Q: What are the two sequences?

A: The target is a phasin family protein from Halomonas: MSQTTSPNVNASFERLVAAPYRSYADLVLEYCQKLSAAQNDAIRAGTDLGMAQARTWLEARDIESFQLVVESQQKTSQDVSERFKGDADRIVALSREYAQKGQQLVQKNLKSLTANAS

The starting design is a 71-residue minibinder: SLEETVEKAIKQTEEWIKEAKEDVEKAIKDPDVPAAAIALYEAVLDYHKGNLYLLKVLKELLAELKKEENN

Predicted starting complex, target first:
């Protein structure tokens, strides 16, 4: 196997190997970017809700304000739970979407290989 | 009363913990659920557990206050 490669072999390598590989890499990068954005958005939203709730605890000084803060905490807990479950569902949907895109790309590349072999 | 409000919150949070545990268990068993989604279900569980701890601390402090008022 020579280090020197003919132009025809390099052109076939680009078409049959390098270009398909780049398309897989591009799909993976796109998925990772969207996944990371979704995770970061969920964490930021939950942190903001938790910080707001913590602030109400620090301001409460009497029995009536403590009662309101406990009720507020229960409402916030419900909101956080619903938000995170929704975010998890969206991430599952994103994962399924990109699995389907990957399968489509595999079938496209197999058709290209079959066509070139004939 | 605050005592009743805290007791109701404890029971409600215990129910949410039960539900969150079921969500985590179901998510772990599902091969379509990526680790990132499982982490969010686990975050809900951990959040409720922390809230339960603080509610129980508040309940104990209210019990001590009541003891001092009766002295």
């Amino acid at each position: 196997m020579s280090q020197t490669t003919s132009p025809n072999v390099n052109a076939s390598f680009e078409r049959l190997v390098a270009a398909p590989y780049r398309s897989y890499a591009d799909l993976v990068l796109e998925y990772c970017q969207k996944l990371s954005a979704a995770q970061n958005d969920a964490i930021r939203a939950g942190t903001d809700l938790g910080m707001a709730q913590a602030r109400t605890w620090l301001e409460a000084r009497d029995i009536e304000s403590f009662q309101l803060v406990v009720e507020s905490q229960q409402k916030t807990s419900q909101d956080v739970s619903e938000r995170f479950k929704g975010d998890a569902d969206r991430i599952v949907a994103l994962s399924r979407e990109y699995a389907q895109k990957g399968q489509q790309l595999v079938q496209k590349n197999l058709k290209s290989l079959t066509a070139n072999a004939s | 009363s605050l005592e009743e409000t805290v007791e109701k919150a404890i029971k409600q949070t215990e129910e949410w913990i039960k539900e969150a545990k079921e969500d985590v268990e179901k998510a772990i068993k599902d091969p379509d659920v990526p680790a990132a989604a499982i982490a969010l279900y686990e975050a809900v569980l951990d959040y409720h557990k922390g809230n339960l701890y603080l509610l129980k601390v508040l309940k104990e402090l209210l019990a001590e206050l009541k003891k001092e008022e009766n002295n």

Q: Where do they meet?

A: The binder lays two helices and their connecting loop along a helical surface of the target, mainly from I63 to R96, with L35, Q39, A42 and W57 alongside. All structures and binding outcomes here come from computation rather than measurement.

Q: Trial 1 is P34D. The binder's loop proline rests against the target's V92 and S95. What happens?

A: The mutation is predicted to impair binding. D34 hydrogen-bonds to the target's Y31 and S95 but leaves V92. The new bonds probably do not repay the loss of proline's nonpolar contact and rigidity.

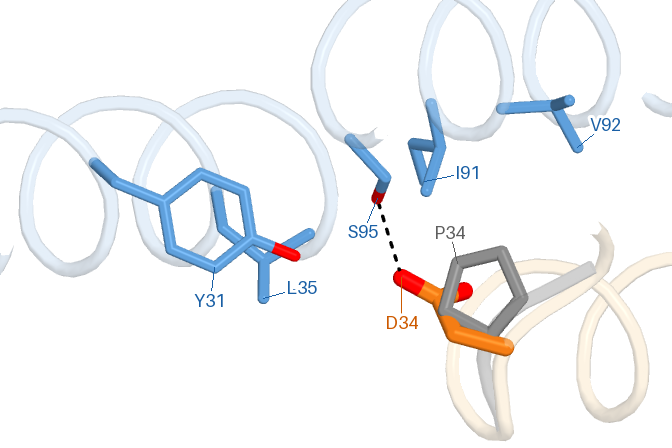
P34D near target Y31, V92 and S95, with the old side chain gray, the new one orange and target residues blue. In every panel, a dashed line is a polar contact in that particular model; the discussion ignores those that don't recur across predictions.

Q: Trial 2 pairs I17V and E22K, at first-helix positions with no lasting target contact.

A: Predicted binding is essentially unchanged. Neither replacement engages the target, which may explain it, though the binder's N51 slips off Q73.

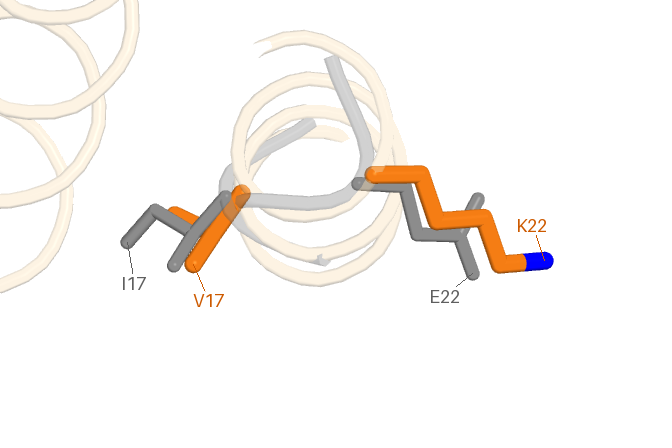
I17V and E22K, with no target residue near enough to draw.

Q: Trial 3 makes S1V and L58F. The binder's S1 grazes Q67, and L58, in the second helix, lies against W57 and F66.

A: The prediction hardly moves. V1 still grazes Q67, while F58 keeps F66 and loses W57. Staying hydrophobic may be enough at position 58.

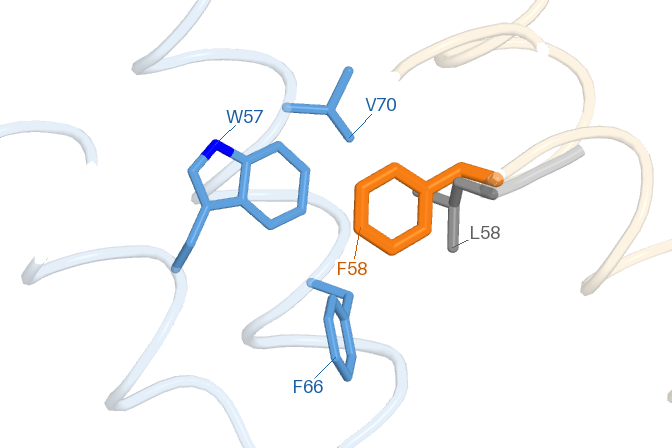
L58F beside target W57, F66 and V70.

Q: Trial 4 changes that same leucine on W57 and F66, with L58M.

A: Binding is expected to stay level. Methionine keeps both neighbors and adds V70, and the binder's N51 gains hydrogen bonds to Q73 and Q74. Extra contacts evidently need not bring a gain.

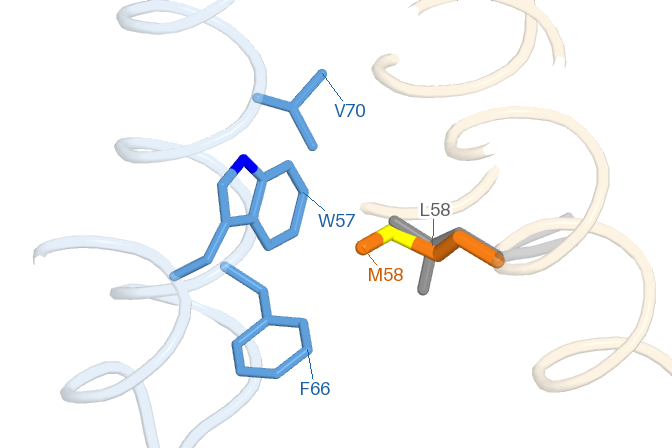
L58M among target W57, F66 and V70.

Q: Trial 5 combines P34A and A36K. The proline meets V92 and S95, while A36, early in the second helix, nestles among the target's L35, Q39 and I91.

A: Together they are predicted to impair binding severely. A34 only brushes Y31, I91 and S95. K36 retains L35 and hydrogen-bonds to Q39 but loses I91. Weaker nonpolar packing may be responsible, though the blame cannot be divided.

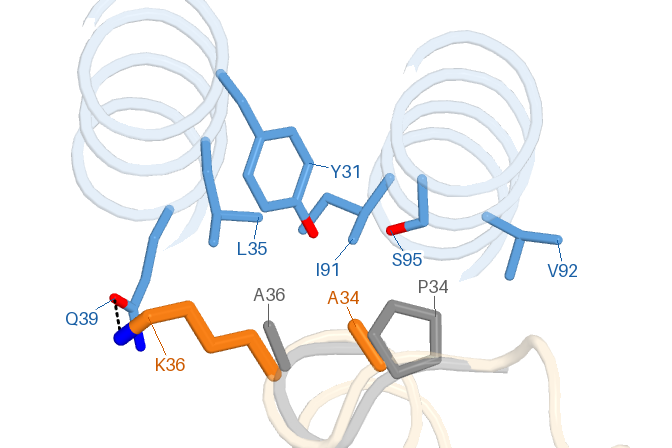
P34A and A36K near target L35, Q39, I91, V92 and S95.

Q: Trial 6 brings Y47D and L54I to the second helix. Y47 covers the target's S77 and V80, and L54 has no persistent contact.

A: The pair is predicted to improve binding, and both mutations enter the working design. D47 just skims S77 and V80, and I54 lightly meets W57 and Q73. These faint contacts do not explain the gain, and neither mutation can take sole credit.

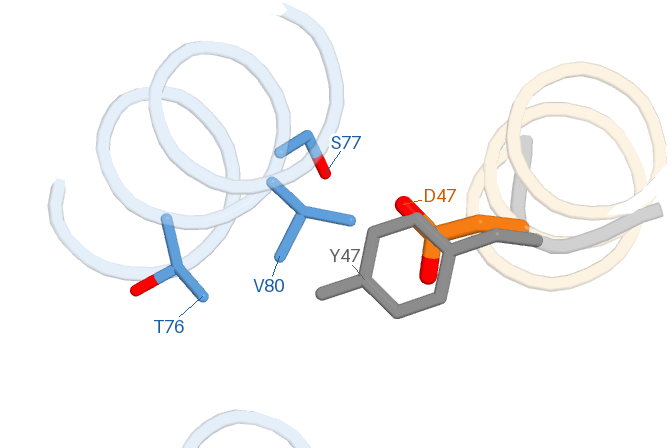
Y47D beside target T76, S77 and V80.

Q: Trial 7 is S1T with H48T. The binder's S1 brushes Q67, and H48 leans on S77.

A: There is no clear change in predicted binding. Each threonine makes only glancing contact with the same partner, suggesting that histidine's packing contributes little.

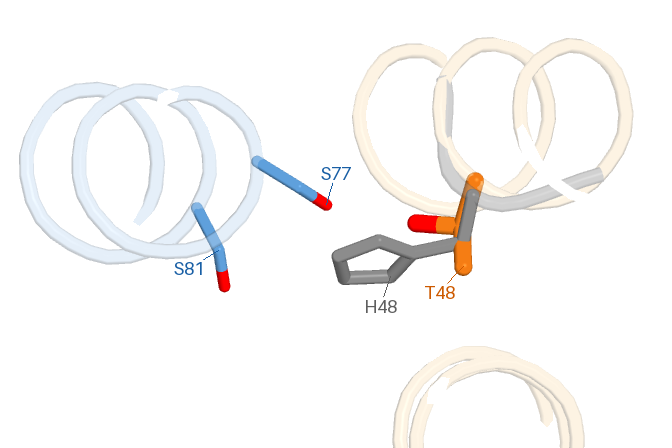
H48T near target S77 and S81.

Q: Trial 8 couples W16Y and V44W. The binder's W16 spans Q74, S77 and Q78, and V44 sits against S81 and F84.

A: This combination is predicted to impair binding. Y16 hardly reaches its partners. W44 adds K85 and a hydrogen bond to S81, but the binder's A43 loses F84 and A9 loses its backbone bond to Q74. The smaller ring at 16, crowding at 44, or both could be the cause.

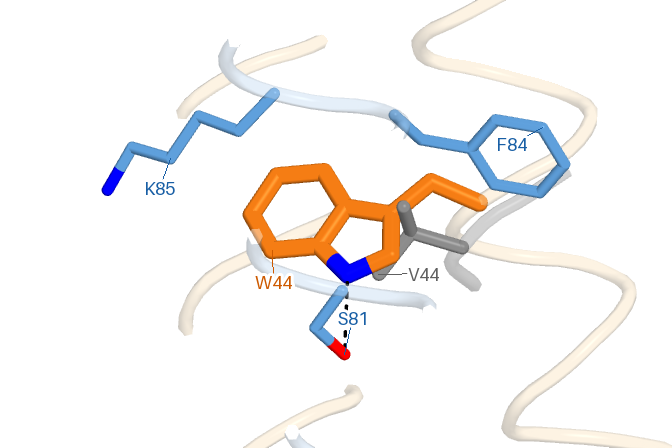
V44W against target S81, F84 and K85.

Q: Trial 9 is T13Y, replacing a first-helix threonine that hydrogen-bonds to the target's Q74.

A: Modelled binding stays about the same. Tyrosine lies against Q74 and S77 and hydrogen-bonds to S77 and the Q73 backbone. The binder's A9 and Q12 lose their bonds to Q74, so gains and losses may cancel.

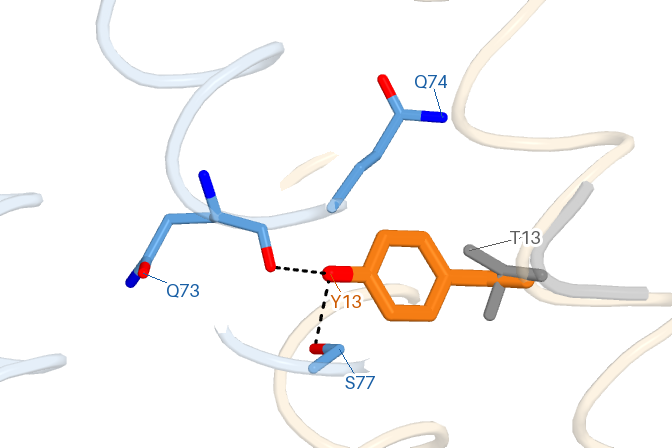
T13Y beside target Q73, Q74 and S77.

Q: In trial 10, Y41R replaces a second-helix tyrosine that touches A88 and hydrogen-bonds to D89.

A: It makes little difference to the prediction. Arginine keeps A88 and forms a salt bridge with D89, apparently an even trade between polar interactions.

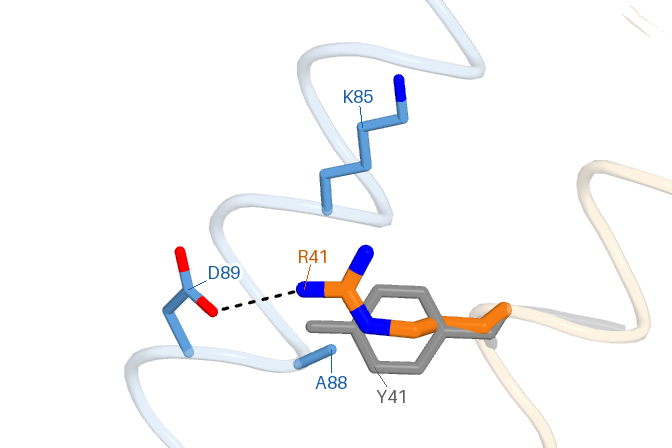
Y41R near target K85, A88 and D89.

Q: Trial 11 is I54V, shortening the binder isoleucine that skims W57 and Q73.

A: Predicted binding holds steady. Valine settles against W57, so isoleucine's extra carbon seems dispensable.

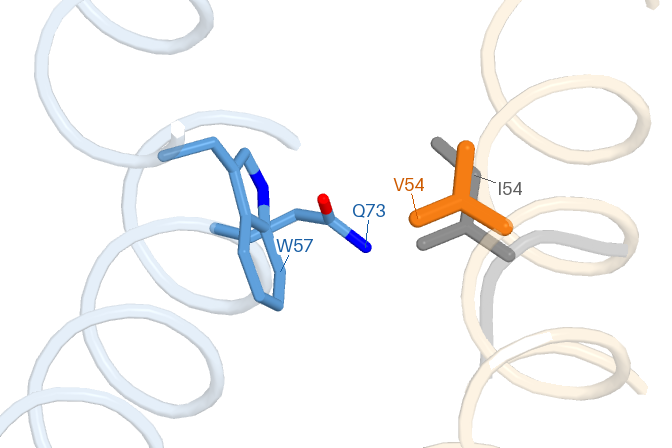
I54V beside target W57 and Q73.

Q: Trial 12 is L55I, where the binder's leucine rests on V70.

A: No appreciable shift is predicted. Isoleucine leaves V70 and brushes Q73 and Q74, suggesting that this leucine contact is not essential.

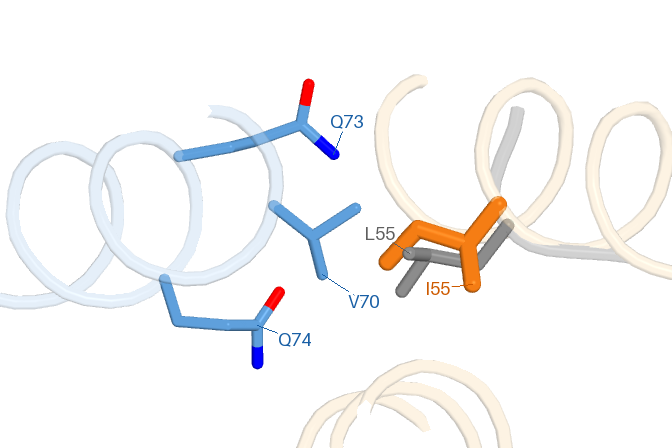
L55I near target V70, Q73 and Q74.

Q: Trial 13 joins L2Y and A9N in the first helix. L2 contacts the target's I63, F66 and Q67, bonding to Q67 through the backbone. A9 touches Q74 and also has a backbone bond to it.

A: These mutations are predicted to impair binding. Y2 keeps Q67 and hydrogen-bonds to E71, but abandons I63 and F66. N9 still touches Q74, though hydrogen bonds to it from positions 9 and 12 disappear. Losing either the hydrophobic anchor or those bonds could account for it.

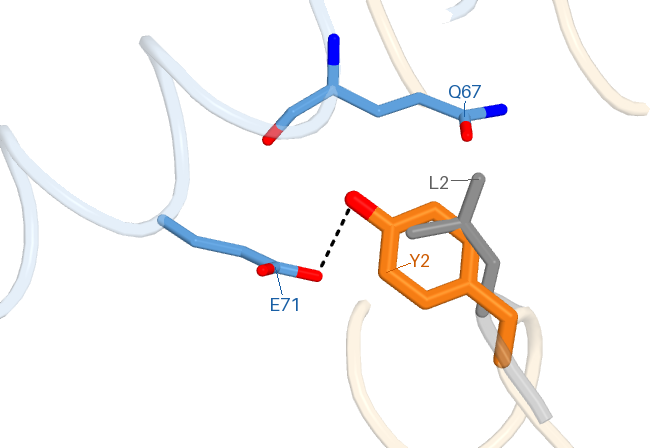
L2Y near target Q67 and E71, with the old binder overlaid on the new pose.

Q: Trial 14 is V44I, at the binder valine facing S81 and F84.

A: Isoleucine is predicted to improve binding, so it joins the working design. It keeps both partners and reaches K85, although the binder's Y41 loses its hydrogen bond to D89. One more carbon probably fills the space more snugly.

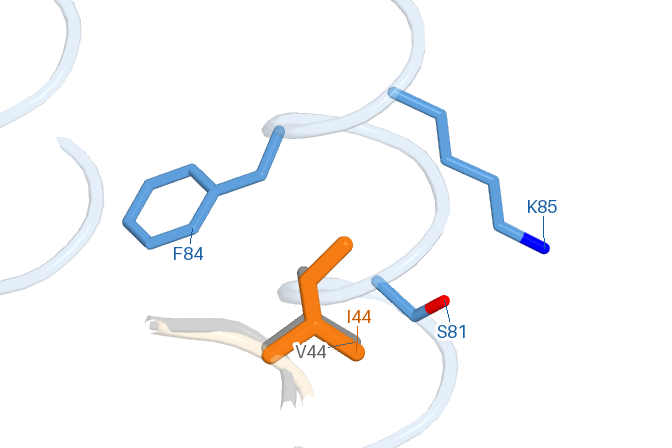
V44I against target S81, F84 and K85.

Q: Trial 15 is A36Y. In the working design, this alanine touches Q39 and I91.

A: The substitution is predicted to impair binding. Tyrosine keeps both and adds L35, but the binder's P34 loses S95 and A37 loses I91. The bulky ring likely pushes its neighbors off the target.

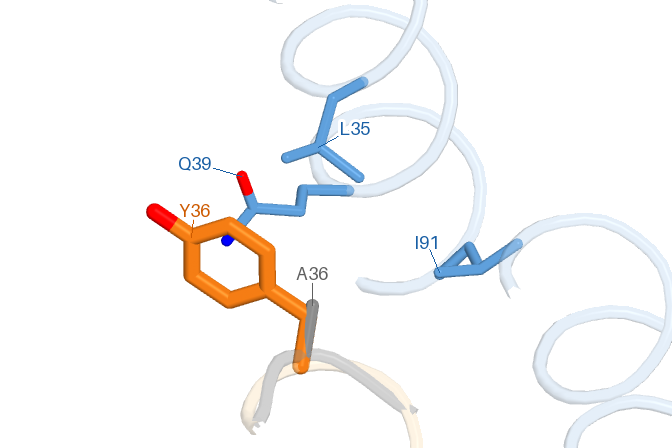
A36Y among target L35, Q39 and I91.

Q: Trial 16 makes A9S and L55W, where the binder's A9 meets Q74 and L55 meets V70.

A: Binding is predicted to be comparable. S9 stays on Q74 and forms a backbone hydrogen bond to it. W55 spreads across W57, V70, Q73 and Q74, also bonding to Q74, while the binder's W16 loses S77. There seems to be room for bulk here, but no net reward.

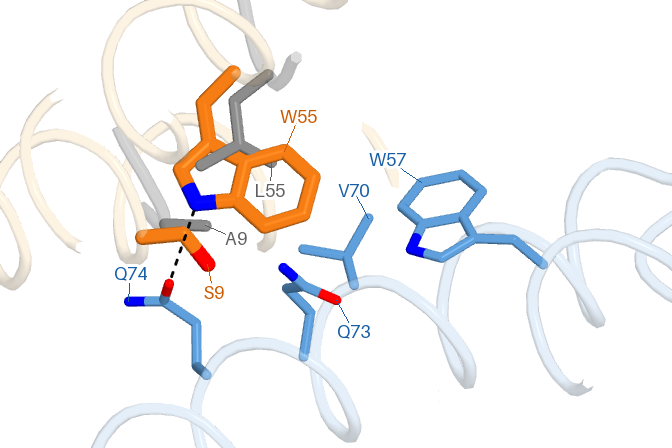
A9S and L55W near target W57, V70, Q73 and Q74.

Q: Trial 17 is D23F with L40K. The binder's D23 forms a salt bridge with K85, and L40 fits against F84, D87 and A88.

A: The pair is predicted to impair binding greatly. The binder cannot be placed reliably, so its new contacts are unknown. Removing a salt bridge and putting charge into a largely nonpolar contact are both plausible causes.

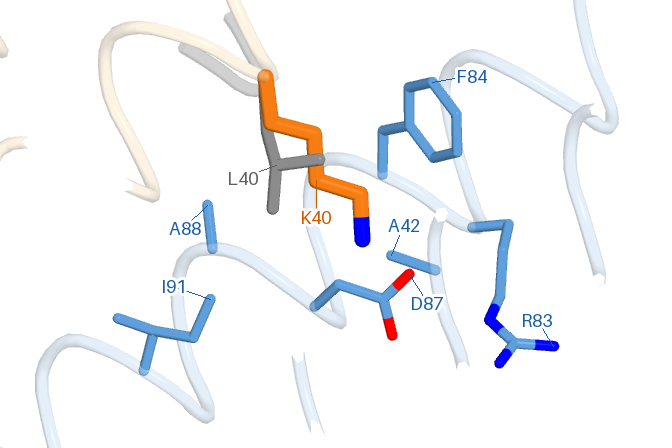
L40K near target F84, D87, A88 and I91, with the variant overlaid on the earlier design's pose.

Q: Which design is best overall?

A: The working design from trial 14, carrying V44I, Y47D and L54I. It is predicted to bind far better than the start, with a confidently modelled interface.

Its sequence is: SLEETVEKAIKQTEEWIKEAKEDVEKAIKDPDVPAAAIALYEAILDDHKGNLYILKVLKELLAELKKEENN

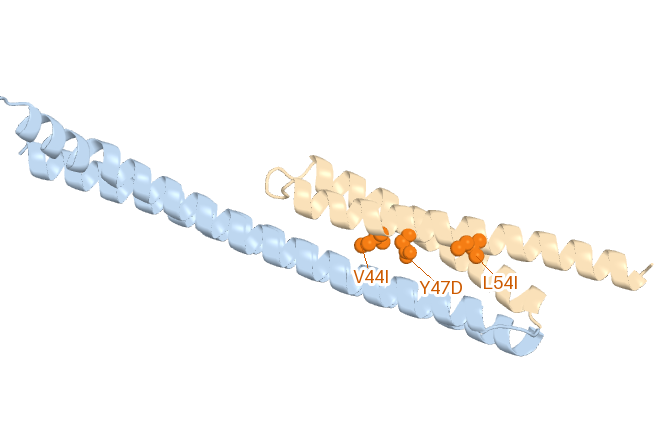
The final complex, with the target pale blue, the binder pale orange and side chains that differ from the start as orange spheres.

Q: What does this target want from a binder?

A: The predictions favor well-fitted nonpolar side chains: isoleucine at binder position 44 against S81, F84 and K85, proline at 34 against V92 and S95, and a small alanine at 36 beside Q39 and I91. D47 and I54 are favored as a pair, with valine also acceptable at 54.

L2 on I63 and F66, W16 along Q74 to Q78, L40 on F84 and A88, and the D23 salt bridge to K85 look worth keeping, though each was changed only alongside another mutation. The final model also has Q12 and T13 hydrogen-bonding to Q74, N51 to S77, and D32 pairing with R96.

Positions 55 and 58 tolerate varied hydrophobic residues, and 41 accepts tyrosine or arginine. The predictions argue against aspartate at 34, bulk at 36 and, less certainly, tryptophan at 44, lysine at 40 or trading nonpolar packing for extra hydrogen bonds.